# Replacing residues in a nanobody against a Lactobacillus signal protein

The starting design is a 119-residue nanobody modelled against the strands, loops and helices of a signal protein from Lactobacillus. All structures and binding effects here are computational predictions, with no experimental measurements behind them.

Target, possibly one domain of the protein: MQEKEELKQYLIDHLDEAIEKHYLQVYYQPVIRTLTGRLCGAEALIRWIDPVKGFLSPDDFIPLFEEMNLSYKVDRYVIQEVTQGLRGRIDKGEKLVPVSINLSRADFQMMDPLTELNQAMRKNGLRWSLVRVEITESALSKDVAGGHSQLPPGRL

Starting design: DVQLVESGGGLVQAGGSLRLSCAASGFTLSDYTMYWGRQAPGKGREWVSGILNRTGTTAYAKSVKGRFTISRDNAKNTLYLQMNNLKPEDTALYYCARMNTGFGGDDYWGQGTQVTVSS

Predicted structure:
């Protein structure tokens, strides 16, 4: 498993760069109200598009970073990107839905993610009705549908 | 309407080159992360190459790195994939895609252009 161990080391070593240079990308999975077919929310998910390793799905890095106590860096990035993204949509007059952010339980050992989220919400002038928070044992196992090593489902 | 139209595919001998184009309409191409994917017969979709909207950083799948080059021409609103030293295993339907930044979930992608590499 030497190649797999090299990938793990690469990901650990380059997480800060991926954050700084936006190799991490937030995308949204819709939440649809079954009876009406209307969009009622969105779940914030993450991809990693790397100049050296190419496309990396959450399967490639989320479990590693949870194990290594680095998930707080990813979740902090998601907080910033989602809140800034919501502000941008408001400024453009775009339609909004509540966005769900998944926070790993392990984050609370490394940071105070709810305080950081509140600060980001206030900085961007956002009401709490726009954001939902879910605290999970693993952000991968419950809130990531379909494999991110594959292109998004539902369209070919 | 967001629309992506791929072209430039065809039949080429191994070792040869092709340049794929993806004409985008309904949006400004440089505002979005764009990528190429491919699907060979009987296989799943494979991510091939992307170009990030914020930095213009390019990224490649291991199987094509060094042989393929993604680029964009913002004035023509067109994405390109230069494919050199083509191999039979590069045979696939190639499609361009725009990373979805909205709440709808799915990336936008075109119908694709067929690339066939003969030995």
């Amino acid at each position: 498993m030497q190649e797999k161990e090299e990938l793990k080391q690469y990901l650990i070593d380059h997480l800060d760069e991926a954050i700084e240079k936006h190799y991490l990308q937030v995308y949204y999975q819709p939440v649809i109200r079954t009876l009406t077919g209307r969009l009622c929310g969105a779940e914030a998910l993450i991809r990693w598009i790397d100049p050296v390793k190419g496309f990396l799905s959450p399967d490639d890095f989320i479990p590693l970073f949870e194990e290594m106590n680095l998930s707080y860096k990813v979740d902090r990035y998601v907080i910033q990107e989602v809140t800034q993204g919501l502000r941008g949509r408001i400024d453009k007059g775009e339609k909004l839905v509540p966005v769900s952010i998944n926070l790993s339980r392990a984050d609370f050992q490394m940071m105070d993610p709810l305080t950081e989220l509140n600060q980001a919400m206030r900085k961007n002038g956002l009401r709490w009705s726009l954001v939902r928070v879910e605290i999970t044992e693993s952000a991968l196992s419950k809130d990531v549908a379909g494999g991110h090593s594959q292109l998004p489902p539902g369209r070919l | 309407d967001v629309q992506l139209v791929e072209s430039g595919g065809g039949l080429v001998q191994a070792g040869g080159s092709l340049r794929l184009s993806c004409a985008a309409s309904g949006f400004t191409l440089s505002d979005y992360t764009m990528y190429w994917g491919r699907q060979a017969p009987g296989k799943g979709r494979e991510w091939v190459s992307g170009i990030l909207n914020r930095t213009g950083t390019t990224a490649y799948a291991k199987s094509v790195k060094g042989r393929f080059t993604i680029s964009r021409d913002n004035a023509k609103n067109t994405l390109y994939l230069q494919m050199n030293n083509l191999k039979p295993e590069d045979t696939a339907l190639y499609y361009c895609a725009r990373m979805n930044t909205g709440f709808g979930g799915d990336d936008y992608w075109g119908q694709g252009t067929q690339v066939t590499v003969s030995s």

Numbering is sequential along each chain, without an antibody scheme. In the binder's CDR3 loop, F103 nestles among target Y28, A42, R89, L96, V97 and V99. Binder M99 lies against target Q25, R47 and I49, and binder D107 forms a salt bridge with that same R47. In CDR2, R54 engages target H22 and E81, while framework W47 covers target I49, G54, F55 and L151.

Each design makes replacements in the template, meaning the best binder so far.

## Design 1: T55S, N100Q and D106S

Do T55S, N100Q and D106S improve or worsen binding?

Prediction: They worsen it greatly, so the starting design stays the template.

Binder D106 rests against target P153 and R155, while T55 and N100 only graze target K21 and Y27, respectively. Serine at 106 removes a negative charge near an arginine, which may matter, but the variant has no reliable pose to show which replacement hurts.

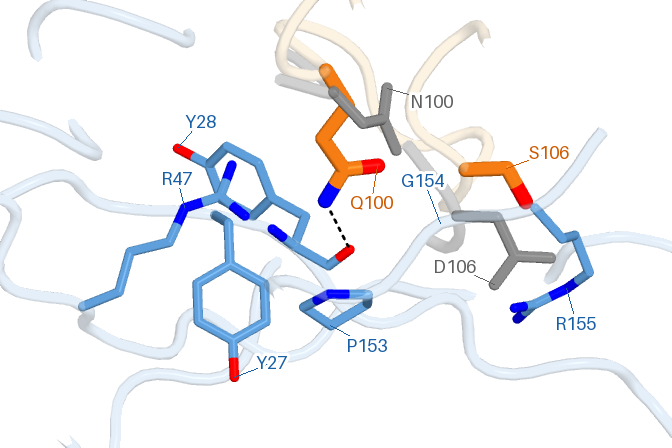
D106S and N100Q near target Y27, P153 and R155, with old side chains gray, new ones orange and target residues blue. These views use one predicted model apiece and draw its polar contacts as dashes; only those that persist from model to model count as bonds in the text.

## Design 2: M99L and G105W

Would M99L and G105W help or hurt the interaction?

Prediction: They hurt badly, and the template is unchanged.

Leucine branches where methionine is slender and flexible, so it may fit poorly against target Q25, R47 and I49. Tryptophan adds a large ring where G105 only brushes target Y28 and P30. With no dependable pose, the new contacts are unknown.

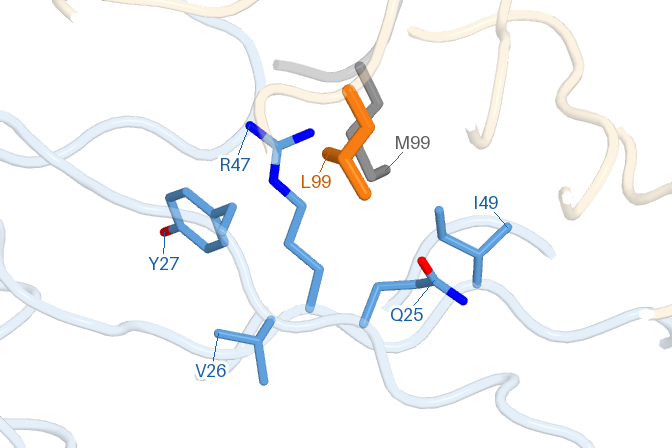
M99L beside target Q25, Y27, R47 and I49.

## Design 3: T58Y, G105V and D106V

Is the binder worse than the template after T58Y, G105V and D106V?

Prediction: Yes, it binds far worse and is set aside.

Binder T58 hardly reaches target P51, and tyrosine needs much more room. The two valines could restrict the CDR3 backbone near target P30 and R155. Both explanations are tentative, since the variant cannot be placed with confidence.

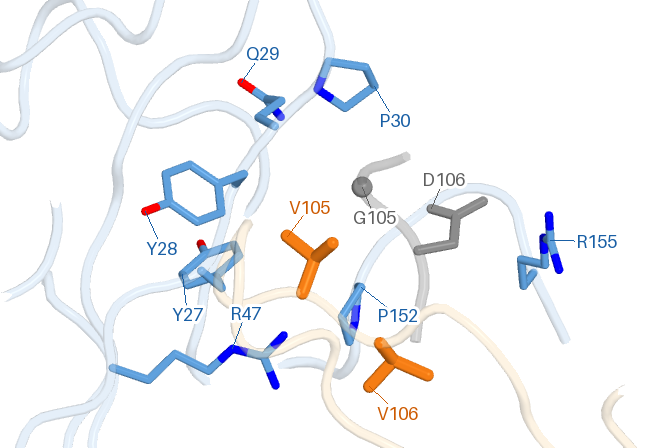
G105V and D106V, laid onto the template's pose, near target Y28, P30 and R155.

## Design 4: R54D and D107P

Are R54D and D107P expected to increase affinity?

Prediction: No, a large decrease is expected, and neither is kept.

Both replaced residues form salt bridges: R54 with target E81, and D107 with target R47. Aspartate at 54 would face a like charge, while proline at 107 is uncharged and constrains the backbone. Either could explain why no convincing pose emerges.

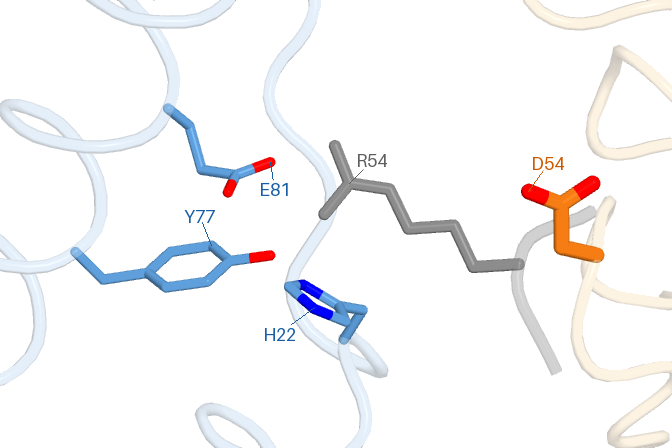
R54D, laid onto the template's pose, beside target H22, Y77 and E81.

## Design 5: T33Y and D106Y

Claim: T33Y with D106Y makes a better binder than the template. Agree or disagree?

Prediction: Disagree; it binds much worse, and the template stands.

Binder T33 skims target Q25 and I49, and D106 sits against target P153 and R155. Bulky tyrosines may crowd these spots, although the modelled complex is too uncertain to confirm a clash.

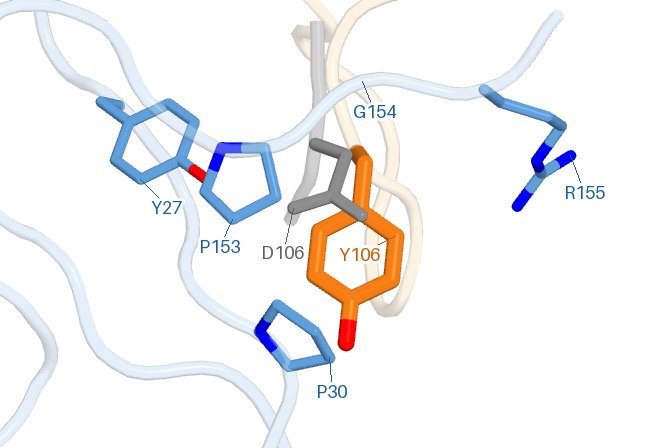
D106Y near target Y27, P30, P153 and R155.

## Design 6: N100S and F103L

How does binding shift, if at all, with N100S and F103L?

Prediction: It shifts sharply downward, so both are dropped.

Binder N100 makes only glancing contact with target Y27, whereas F103 fills a largely hydrophobic patch around target Y28, A42 and V97. The smaller leucine may fill it less well, but no clear pose results, and serine could share the blame.

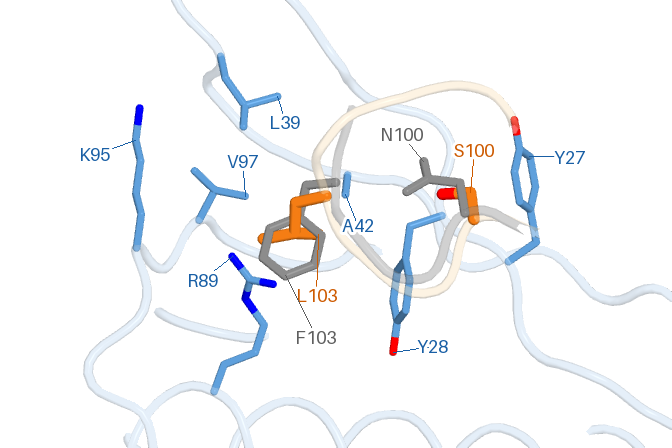
F103L and N100S among target Y27, Y28, A42, R89 and V97.

## Design 7: Y35F and D107T

Do Y35F and D107T improve or worsen binding?

Prediction: They worsen it severely, leaving the template as it is.

Y35F removes a hydroxyl from a ring that leans on target L151. D107T removes the charge that pairs with target R47. Losing either polar group could be costly, though the variant offers no trustworthy pose to inspect.

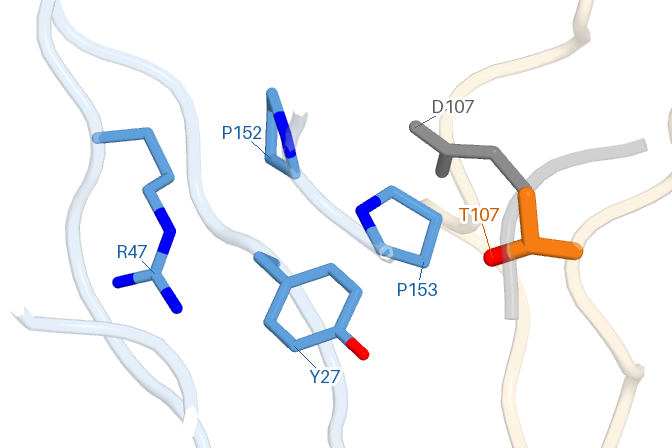
D107T beside target Y27, R47, P152 and P153.

## Design 8: M99F and G105W

Would M99F and G105W help or hurt the interaction?

Prediction: They help, and this design becomes the template.

Binder F99 retains methionine's contacts with target Q25 and R47 and trades I49 for Y27. W105 reaches the target's hydrophobic I32 and L39, which glycine could not. Binder N100 also gains hydrogen bonding to the target's Y28 backbone. The design advances despite losing the salt bridges to target E3 and R47 and a hydrogen bond to target R89.

Design 2 differs only in having leucine at 99, so phenylalanine is clearly preferred alongside W105, perhaps because a flat ring suits this strand surface. Tryptophan's own contribution is not isolated here.

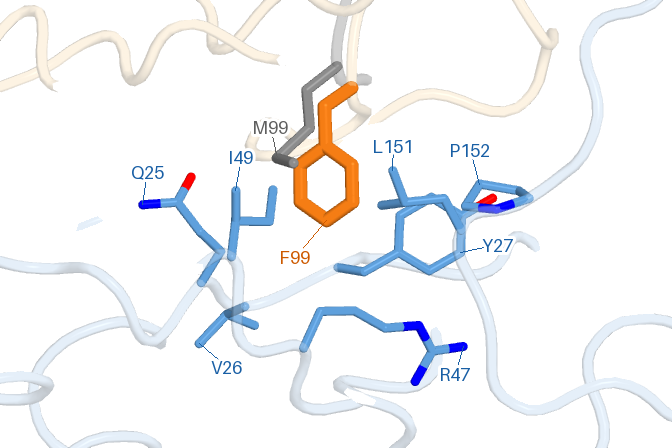
M99F among target Q25, Y27, R47 and I49.

## Design 9: R54I, T55V and D107N

Is the binder worse than the new template after R54I, T55V and D107N?

Prediction: Yes, far worse, and all three are discarded.

Isoleucine cannot reproduce R54's hydrogen bond to target H22 or its salt bridge with target E81. That seems the likeliest cost, since T55 only grazes target K21 and D107 now simply rests on target G154. No reliable pose is available to check this.

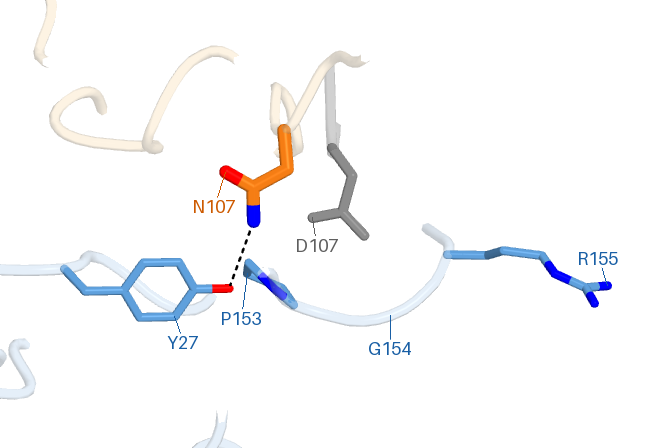
D107N near target Y27, P153, G154 and R155.

## Design 10: R54S, T58F and F99Y

Are R54S, T58F and F99Y expected to increase affinity?

Prediction: No, a steep decrease is expected, so the template holds.

Serine lacks the reach and charge that R54 offers target E81. T58F adds bulk near target P51, and F99Y adds a hydroxyl to a ring seated against target Q25, Y27 and R47. The pose is uncertain, as in the other designs that lose R54, but none tests that loss alone.

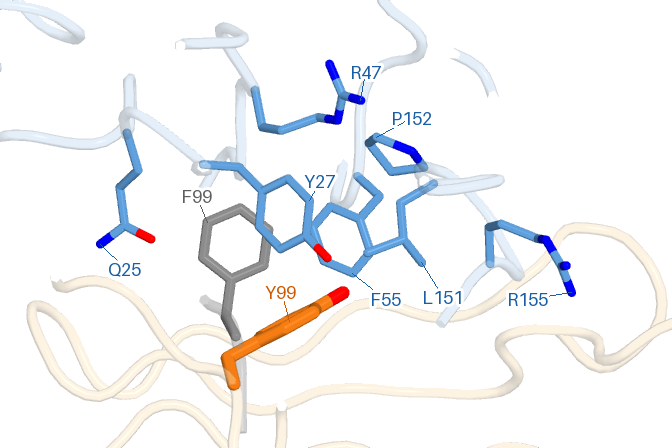
F99Y beside target Q25, Y27, R47 and L151.

## Design 11: T33M and G102M

Claim: T33M with G102M improves on the template. Agree or disagree?

Prediction: Disagree; it binds worse and is not adopted.

Where G102 hardly meets target Y28, M102 lies against Y28, G85, L86 and R89, and its backbone hydrogen-bonds to R89. Meanwhile, M33 swaps threonine's hydrogen bond to target Q25 for contact with I49. Losing that polar partner may outweigh the added packing.

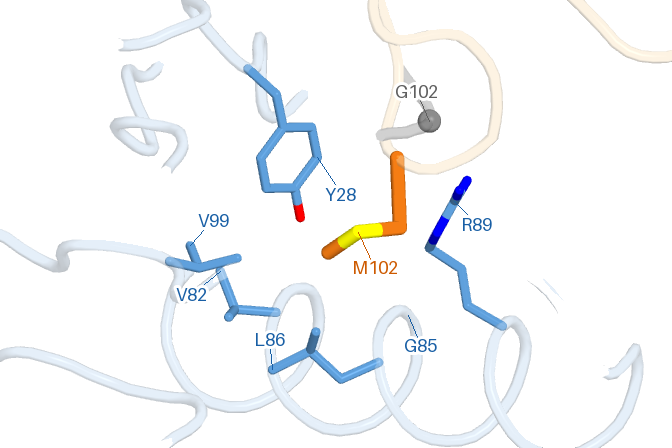
G102M among target Y28, G85, L86 and R89.

## Design 12: T55N, T101S and D106E

How does binding shift, if at all, with T55N, T101S and D106E?

Prediction: It shifts upward, and all three enter the template.

Binder N55 hydrogen-bonds to the backbone of target K21, a residue that threonine only brushes. The longer reach of its amide plausibly helps, though the replacements are not separated. Contacts explain little elsewhere: S101 still skims target V26 and Y28, and position 106 has no steady partner before or after.

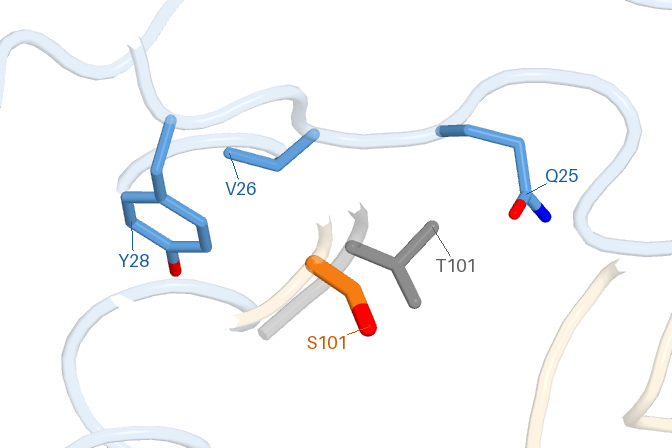
T101S beside target Q25, V26 and Y28.

## Design 13: N100G and G102M

Do N100G and G102M improve or worsen binding?

Prediction: They improve it, and both are carried forward.

Binder G100 gives up asparagine's packing against target Y27 and its side-chain hydrogen bond to Y28, but keeps the backbone-to-backbone bond. M102 settles between target Y28 and helix residues V82, G85, L86 and R89, again bonding to R89 through its backbone. Binder F103 gains contact with target G88, K92 and E94.

G102M also appears in the unsuccessful design 11, so context matters. Keeping T33, the flexibility of glycine at 100, or the replacements from design 12 could make the difference.

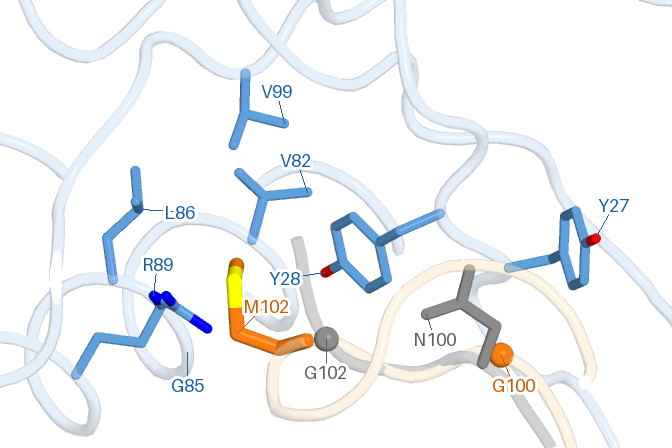
G102M and N100G near target Y27, Y28, V82, L86 and R89.

## Design 14: T57L and W105L

Would T57L and W105L help or hurt the interaction?

Prediction: They hurt, and neither is retained.

Binder L57 touches the same target residues as threonine, Y23 and P51. L105 preserves contact with target Y28, P30, L39 and A42 but loses G41 and V97. This suggests that the patch rewards tryptophan's breadth as well as its hydrophobicity.

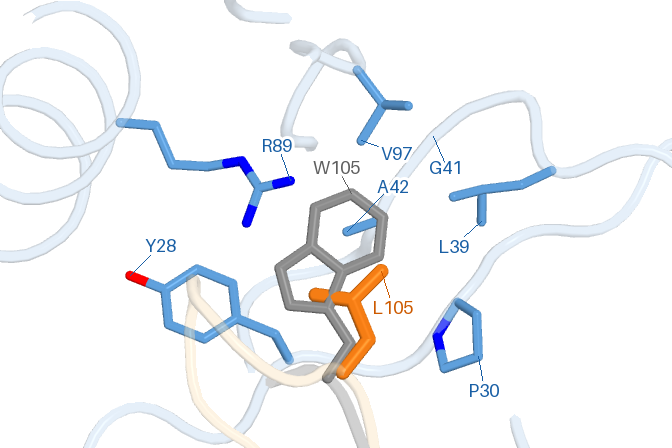
W105L among target Y28, P30, L39, G41, A42 and V97.

## Design 15: N55Y and F103Y

Is the binder worse than the template after N55Y and F103Y?

Prediction: Yes, it binds worse, and the template stays.

Binder Y55 leans on target K21 without asparagine's hydrogen bond. Y103 only grazes target R89, K92 and E94, where phenylalanine sits snugly, perhaps because the added hydroxyl is hard to accommodate. Binder W105 also shifts from target P30 and L39 toward R89 and V99. Either replacement could be responsible.

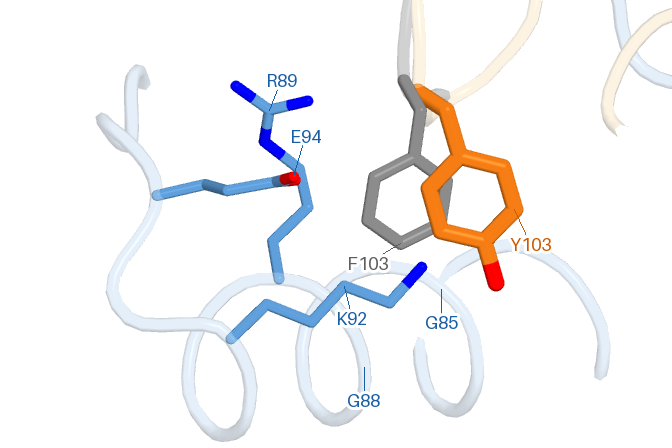
F103Y beside target G88, R89, K92 and E94.

## What this target wants from a binder

The best overall is design 13, predicted to bind far better than the start. It carries T55N, M99F, N100G, T101S, G102M, G105W and D106E.

Final sequence: DVQLVESGGGLVQAGGSLRLSCAASGFTLSDYTMYWGRQAPGKGREWVSGILNRNGTTAYAKSVKGRFTISRDNAKNTLYLQMNNLKPEDTALYYCARFGSMFGWEDYWGQGTQVTVSS

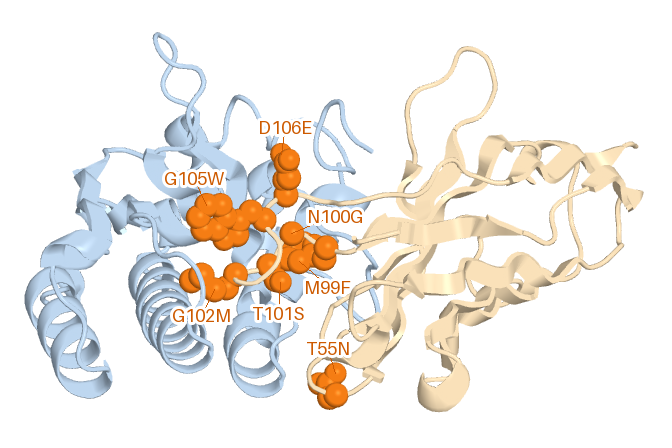
The final complex, with the target pale blue, the binder pale orange and side chains that differ from the start as orange spheres.

The predictions favor a CDR3 with large hydrophobic side chains in specific places: F99 on the strands around target Y27 and R47, M102 and F103 along the helix bearing target R89, and W105 across target P30, L39 and V97. Binder G100 and E106 both pair with the target's Y28 through backbone hydrogen bonds, so position 100 can do without a side chain.

Around this core, they favor polar partners: T33 for target Q25, positively charged R54 for target H22 and E81, and N55 for the target's K21 backbone. Binder Y35, W47 and L52 supply further packing.

They disfavor designs that remove R54's charge, put leucine at 99, 103 or 105, add a hydroxyl to F99 or F103, enlarge T33 or T58, or replace D107. Each of those replacements is tried alongside others, so the warnings apply most firmly to the combinations shown.